# How a nanobody meets a bacterial toxin

The starting design is a 119-residue nanobody, modelled with all three of its CDR loops against a bacterial toxin.

Target: MKVHKSALKHGIPEEDSIYAATWALWIEDLDEDSPARQLRLGFDQSGRLLEIVLLVFDSGNELIIHSMKARPHMKNLLP

Starting nanobody: QVKLQESGGGLVQPGESLTLSCAVSVRGIRIDTIGWYRQAPGKQREMVASIFSRGSTIYLDSVKGRFTVSRDNTKNTVKLQMNSLKPEDTAIYYCNAENLSADDDEDYWGQGTQVTVSS

In silico complex, binder last:
């Protein structure tokens, strides 16, 4: 799992984004296209809920392209 | 290019229903969510209901069970069914479209439609 430069603009460290995406509590495909675009909601190691978009390539490689502190209404997706 | 056009607002009595519609025209931009926000005078704009392209929905707690957001892909419209309306629901309702992976975090907004629930 790698982090694209575009995922750094909200000041989320790469390691926090990787942690939250790896242990995400919510995963949803945003479309049916390839590579797959997924929304993931997960906590980082400091307890922040992150709102993450990542690509899943046919190879199985994963690339985080967006990462930010989750907006309050996104919490309503969590189980 | 994203164009959003709201309709269906009006003046109603408490307990009545309204249906808002948002005509959505999207070109060259990927949209992940379409939703409804509202703003009452002197208050901050708040998310009311949102629908994802694959059908998941989010609601503001105070409208859950009364409001339903739905999508008609054949007509490129998103509807907000508002039941059991209360004076507290009085606001300008805005259609919003969003790309969750956009670098600029740009949101697209309609001009708004007024909903007034008289006491």
């Amino acid at each position: 799992m790698k982090v694209h430069k575009s995922a750094l603009k909200h000041g989320i460290p790469e390691e926090d984004s990787i942690y939250a995406a790896t242990w995400a509590l919510w995963i949803e495909d945003l479309d049916e296209d390839s590579p797959a675009r997924q929304l993931r909601l997960g906590f980082d190691q400091s307890g922040r809920l992150l709102e993450i978009v990542l690509l899943v390539f046919d190879s199985g490689n994963e690339l985080i392209i967006h990462s930010m502190k989750a907006r309050p209404h996104m919490k309503n997706l969590l189980p | 290019q994203v164009k959003l056009q709201e309709s269906g607002g009006g003046l109603v009595q408490p307990g009545e229903s309204l249906t808002l519609s948002c005509a959505v025209s999207v070109r060259g931009i990927r949209i992940d969510t379409i939703g409804w926000y509202r703003q009452a005078p002197g208050k901050q704009r708040e998310m009311v209901a949102s629908i994802f392209s694959r059908g998941s929905t989010i609601y503001l707690d105070s409208v859950k069970g009364r409001f339903t957001v739905s999508r008609d892909n054949t007509k490129n419209t998103v509807k907000l069914q508002m039941n059991s309306l209360k004076p507290e629901d009085t606001a300008i309702y805005y259609c919003n479209a969003e790309n969750l992976s956009a670098d600029d975090d740009e949101d697209y907004w309609g001009q708004g439609t007024q909903v007034t629930v008289s006491s």

Numbering runs sequentially along each chain. In CDR1, R30 pairs with the target's D31 and D33, and D32 with its R37. In CDR2, F52 and I58 rest on a patch formed by the target's L30, L39, H73 and L77. CDR3 reaches across the target's strands, from R71 to the helix bearing K9.

Every structure and outcome here comes from computation, and none has been confirmed by experiment. Each round mutates the template, meaning the best nanobody so far.

## Around the target's L30 loop

Round 1 makes D32L+S56D, which seems to strongly disfavor the predicted complex. In the template, D32 lies against the target's L30 and forms a salt bridge with R37, while S56 in CDR2 hydrogen-bonds to the target's E28. Leucine cannot keep the bridge, and aspartate brings a like charge toward E28. The model finds no reliable pose, so either could be responsible.

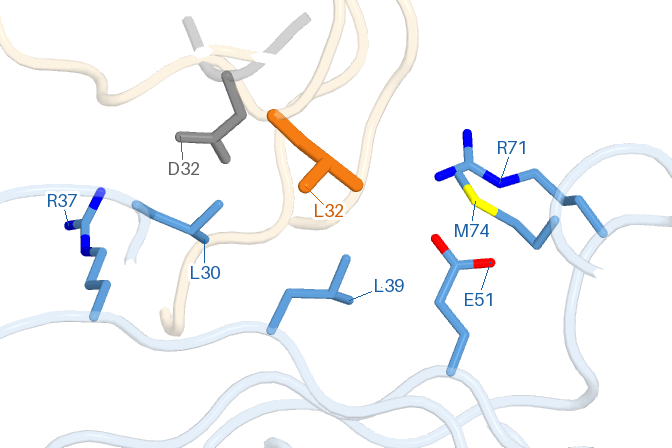
D32L near the target's L30 and R37, with the old side chain gray, the new one orange and target residues blue. Each close-up shows one of several predicted models, with close polar atoms joined by dashes; some don't hold up in repeat predictions, and the text doesn't count them.

Given S53G+E98N in round 2, the model expects greatly diminished binding. S53 in CDR2 hydrogen-bonds to the backbone of the target's L30, and E98 in CDR3 pairs with its R71. The variant gives up both the hydroxyl and the charge, and cannot be placed with confidence.

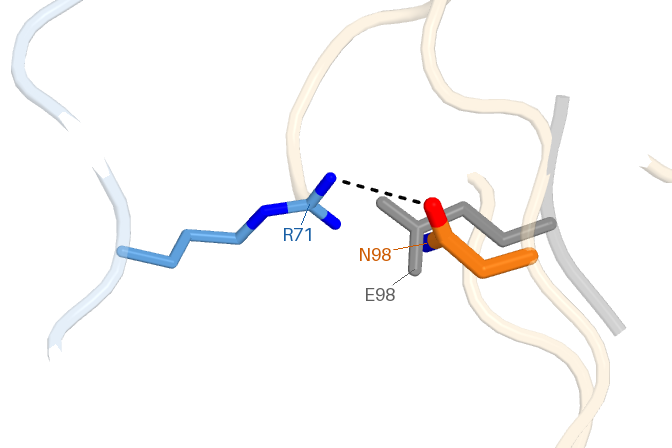
E98N beside the target's R71.

With D32G+S53D, round 3 is expected to fall far short of the template. Its pose is uncertain, but glycine offers the target's R37 no partner, and the new aspartate plausibly sits badly beside an already acidic loop.

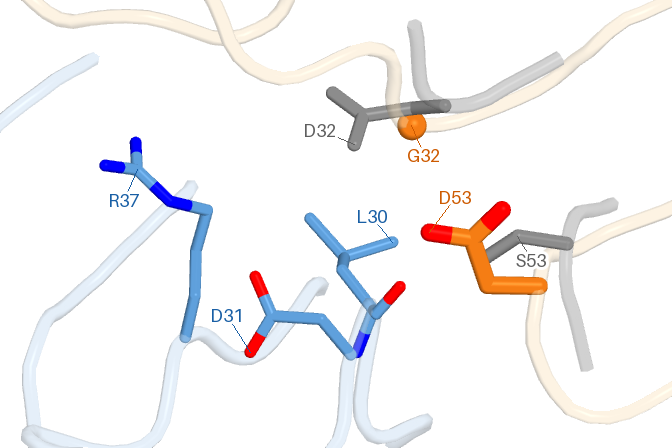
D32G+S53D with the target's L30, D31 and R37.

## The target's strands and their edges

Round 4, S56T+L100Y, leaves predicted complex formation about the same. Threonine keeps serine's hydrogen bond to the target's E28. In CDR3, L100 touches the target's L39 and makes a backbone hydrogen bond to H66. Tyrosine spreads across L30, L39, E51, V53 and H66, and hydrogen-bonds to E51 and R71. Its neighbor S101 loses hold of the target's R37 and V53, which may offset the gain. The template stays.

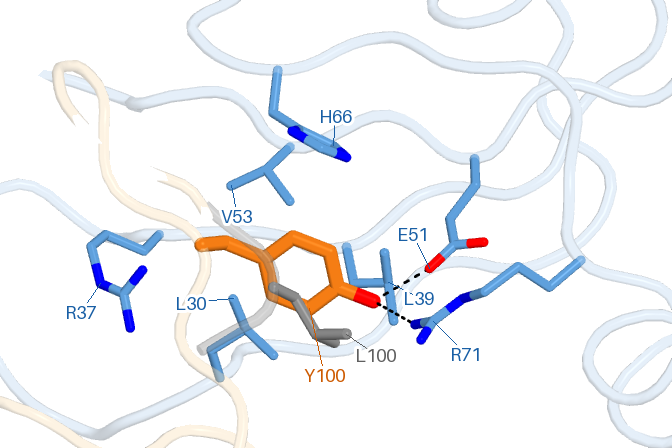
L100Y among the target's L30, L39, E51, V53, H66 and R71.

For I58Y+L100N in round 5, the model expects diminished binding. Y58 keeps the target's L77 but trades H73 for W26 and a hydrogen bond to E28. N100 hydrogen-bonds to the target's E51 but gives up L39. The nanobody's M47 and Y59 also lose their contacts with H73 and N76, respectively, so the new polar bonds may not repay what is lost.

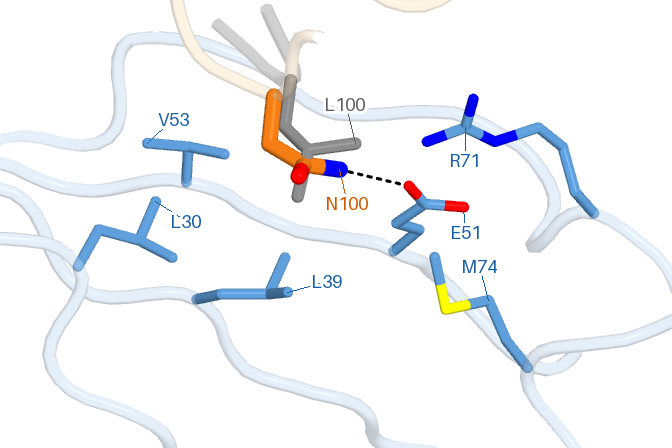
L100N with the target's L39, E51 and R71.

The round 6 variant, S56D+D104N, is expected to bind far less well, and has no dependable pose. D104 in CDR3 only grazes the target's K9, which makes an acid facing E28 the likelier culprit, though the two mutations are not separated.

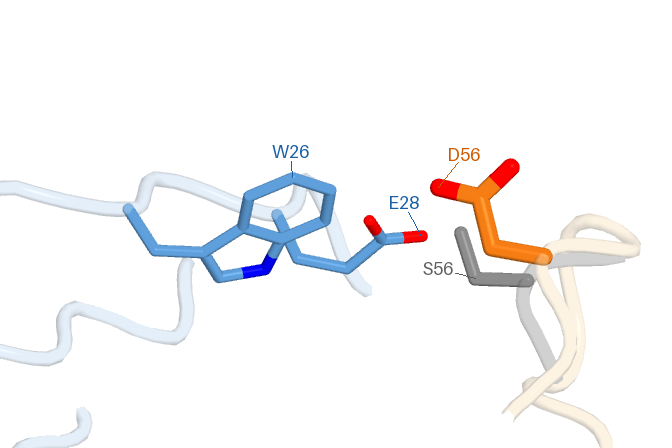
S56D near the target's W26 and E28.

In round 7, D32N+L100T sharply disfavors the modelled complex, leaving its arrangement unresolved. Asparagine keeps aspartate's shape but not the charge that pairs with the target's R37. Threonine is probably too short to cover L39 as leucine does.

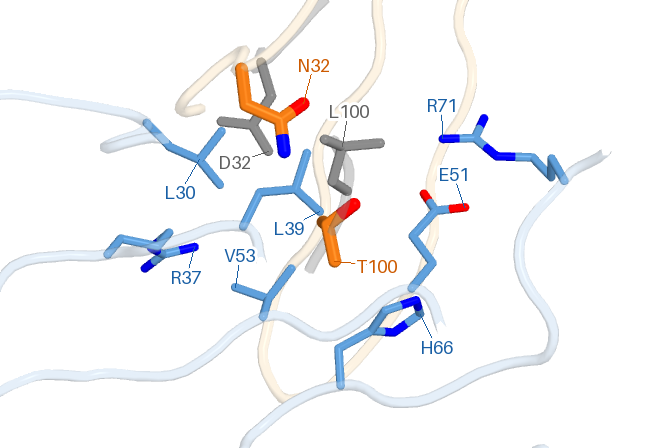
D32N+L100T with the target's L30, R37 and L39.

Given S53F+N99T in round 8, predicted binding declines. F53 swaps serine's hydrogen bond for packing along the target's L30, D31 and E32, while T99 in CDR3 loses a faint contact with R37. The nanobody's R54 shifts from L30 and D31 toward E28 and D29, and Y59 releases the target's N76. The ring may unsettle CDR2.

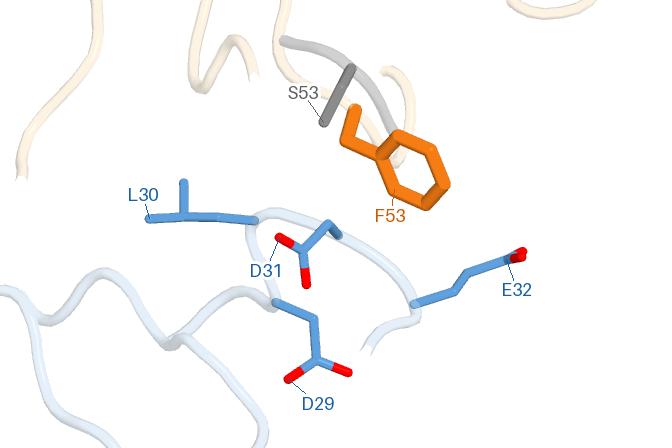
S53F alongside the target's D29, L30, D31 and E32.

Round 9 makes Y59F+L100S and is expected to trail the template badly, with no trustworthy pose. Y59 in CDR2 binds the target's N76 through its backbone, which phenylalanine could also do. That points suspicion at the small serine, which would leave L39 uncovered.

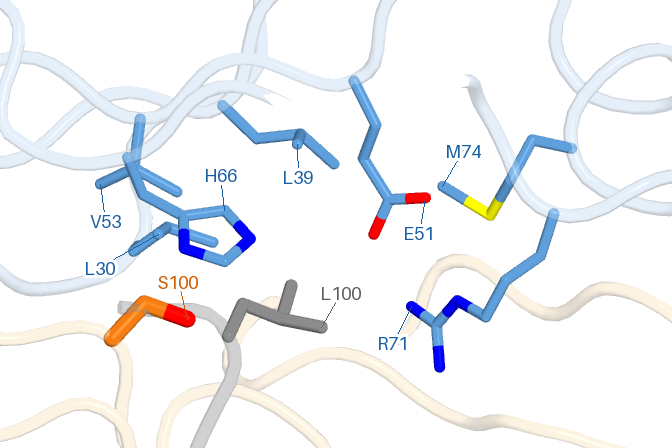
L100S with the target's L30, L39 and V53.

## CDR3 toward the target's K9

L100N+D104E, in round 10, seems to work heavily against the predicted complex. Asparagine again replaces the greasy side chain over the target's L39, while glutamate lengthens the acid near K9. With no settled pose, contacts cannot explain why the drop exceeds round 5's.

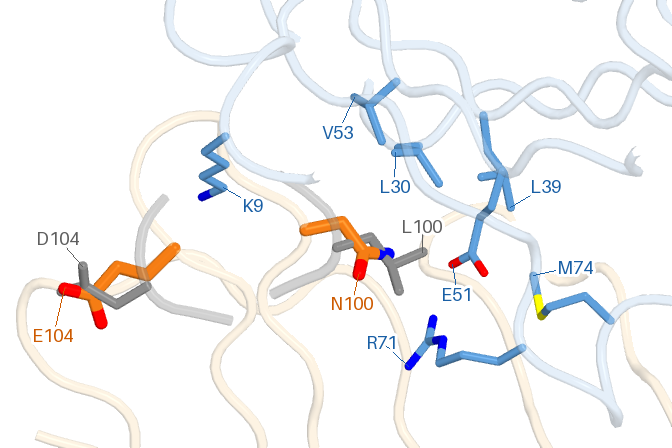
L100N+D104E with the target's K9, L39 and E51.

With S101R+A102F in round 11, the model expects much weaker binding and cannot settle on a placement. S101 hydrogen-bonds to the target's R37 and nestles against V53 and I65, and A102 makes a backbone hydrogen bond to K9. Both replacements are bulky, and the arginine may also repel R37.

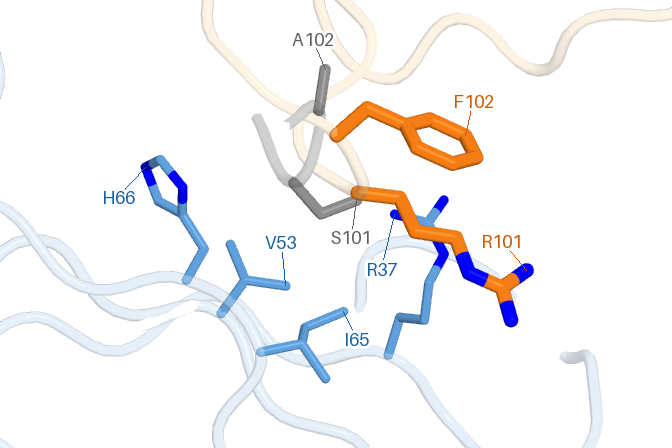
S101R+A102F near the target's R37, V53, I65 and H66.

Round 12's S101Y+D103Y is expected to land far below the template, again without a reliable pose. D103 binds the target's K9 through its backbone, and its charge suits that lysine. Tyrosine removes the charge, while a ring at 101 may crowd the space that serine occupies.

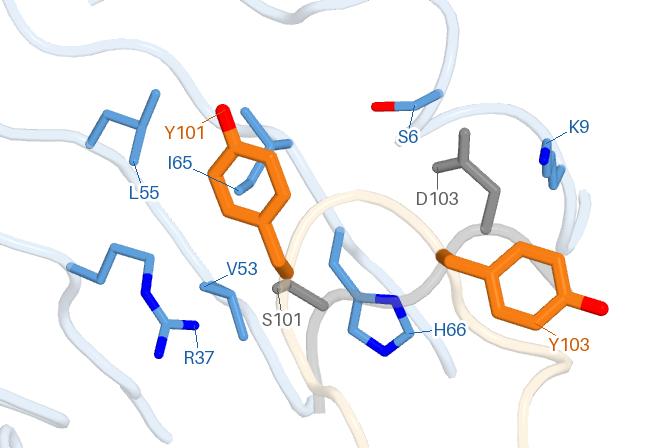
S101Y+D103Y with the target's K9, R37, V53 and I65.

## CDR2 and CDR3 at either side of the site

Relative to the template, S53R+A102L in round 13 seems to favor the predicted complex. R53 exchanges serine's hydrogen bond for packing against the target's D31, bringing positive charge to an acidic loop. L102 loses the backbone bond to the target's K9 and only brushes H66. Charge matching is the more obvious explanation, though neither mutation is tested alone. Both enter the template.

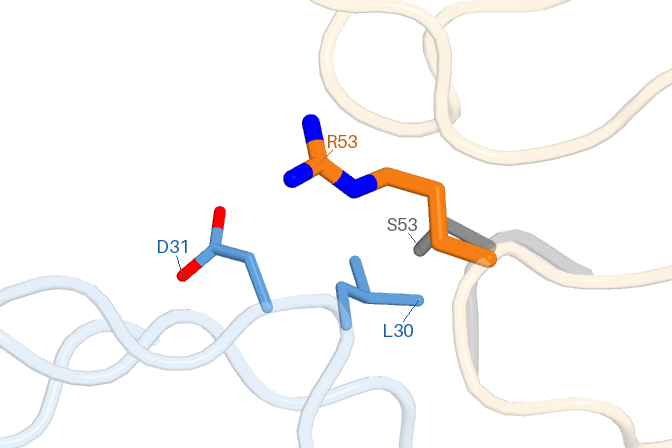
S53R beside the target's L30 and D31.

Given N99R+D107Q in round 14, the model expects weaker binding. Where N99 barely meets the target's R37, arginine puts a like charge close to it. Q107, late in CDR3, goes from no steady contact to skimming the target's R71. The nanobody's R54 and D103 also lose packing on D31 and K9, respectively. Repulsion from R37 is a plausible cause.

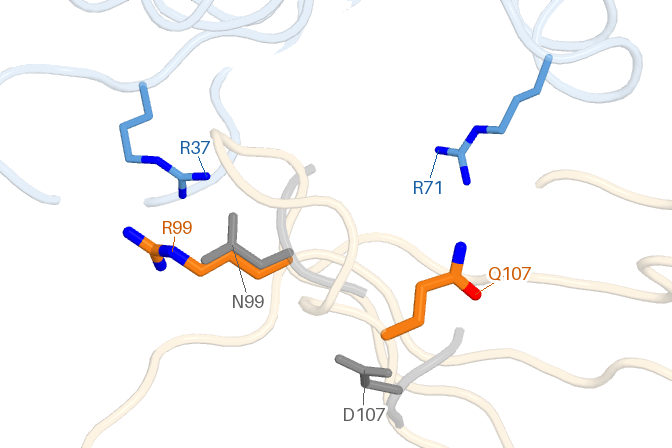
N99R+D107Q with the target's R37 and R71.

The round 15 variant, L100Y+D105I, is expected to surpass the template. Tyrosine extends leucine's contact with the target's L39 into the broad footprint seen in round 4, with hydrogen bonds to E51 and R71 and a backbone bond to R37. D105 starts out paired with the target's K9 but has no steady partner in this template, whereas isoleucine lies against H66 and R71. L102 now reaches the target's I65, although S101 loses R37 and D103 its salt bridge to K9.

Since round 4 showed no gain, tyrosine's value may depend on its neighbors. Both mutations are carried forward.

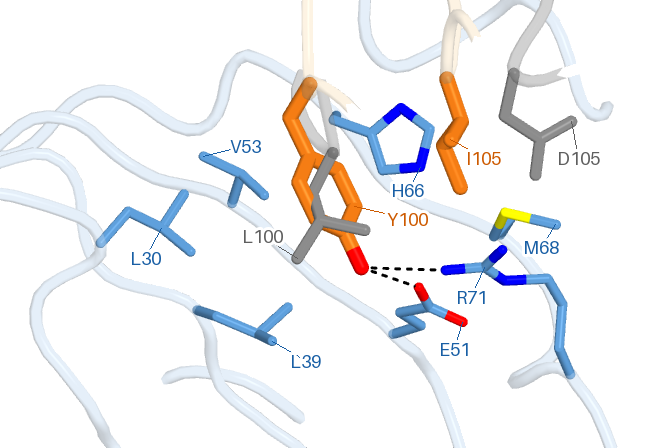
L100Y+D105I with the target's L39, E51, V53, H66 and R71.

In round 16, S56P+D104G favors the modelled complex. Proline trades the hydrogen bond to the target's E28 for packing on W26 and E28, and the nanobody's R54 gains a salt bridge to E28. G104 gives up aspartate's packing on the target's K9 and hydrogen bond to H10, keeping only faint contacts. Proline may steady CDR2, or glycine may ease the bend of CDR3. The pair joins the template.

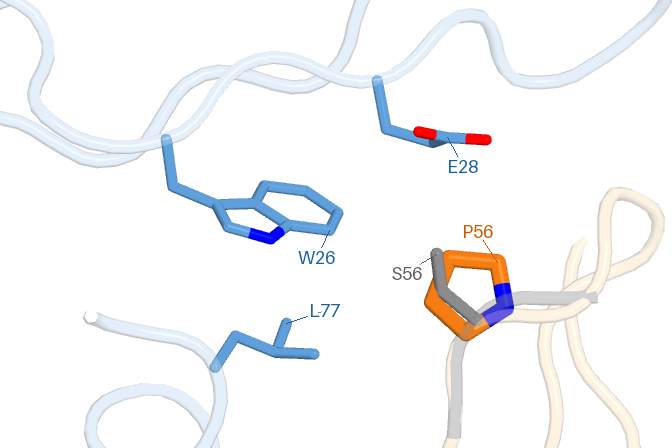
S56P with the target's W26, E28 and L77.

For R53L+Y100F in round 17, the model expects a steep fall in binding. R53, which by now lies on the target's D31 and pairs with E32, becomes a leucine with no steady contact. F100 still covers the target's L30, L39 and V53, but loses H66 and, lacking a hydroxyl, the bonds to E51 and R71. L102 and I105 also lose packing. Hydrophobic contact alone appears insufficient, though the blame cannot be divided.

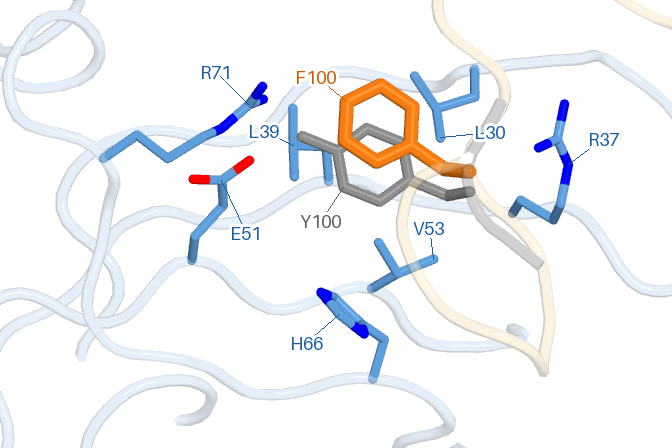
Y100F among the target's L30, L39, E51, V53, H66 and R71.

## CDR1 at the rim

With R30T+D107Q, round 18 is expected to roughly equal the template, which is retained. T30 loses arginine's salt bridges to the target's D31 and D33, but also removes a like charge near R37, and these effects may cancel. Q107 again only skims the target's R71.

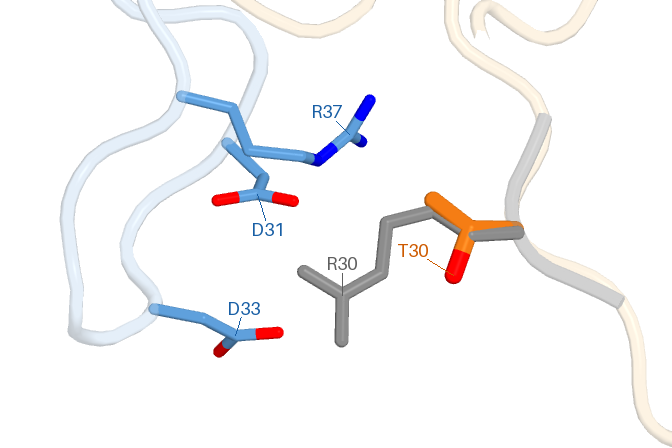
R30T near the target's D31, D33 and R37.

## What this target wants

The best design comes from round 16 and carries S53R+S56P+L100Y+A102L+D104G+D105I. Its interface is confidently modelled, and it is predicted to bind far better than the start.

Final nanobody: QVKLQESGGGLVQPGESLTLSCAVSVRGIRIDTIGWYRQAPGKQREMVASIFRRGPTIYLDSVKGRFTVSRDNTKNTVKLQMNSLKPEDTAIYYCNAENYSLDGIEDYWGQGTQVTVSS

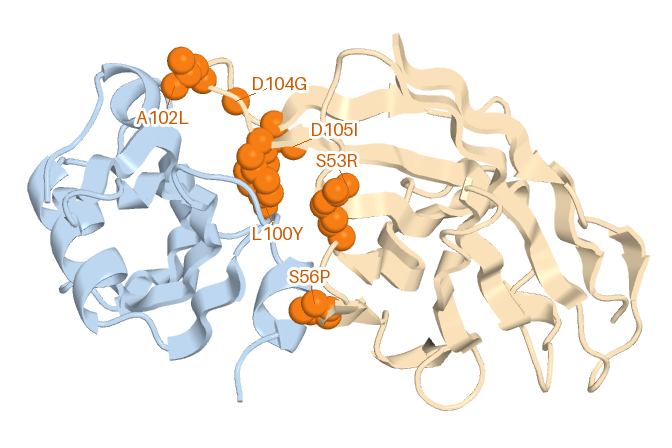
The final complex, with the target pale blue, the nanobody pale orange and side chains that differ from the start as orange spheres.

At the center, the predictions favor a large side chain that can both pack and hydrogen-bond. The nanobody's Y100 covers the target's L30, L39 and V53 while reaching E51 and R71, with L102 and I105 adding aliphatic contacts nearby. F52 and I58 cover the patch around the target's L77, and P56 suits its W26.

Around that center, the predictions favor matched charges: R53 and R54 facing the target's acidic stretch from E28 to E32, D32 facing its R37, and E98 facing its R71. R30 appears more negotiable.

Because mutations come in pairs, the warnings are inferences. The predictions argue against acids at nanobody positions 53 and 56, removing the charge at 32 or 98, small polar residues at 100, arginine at 99 and bulky side chains at 101.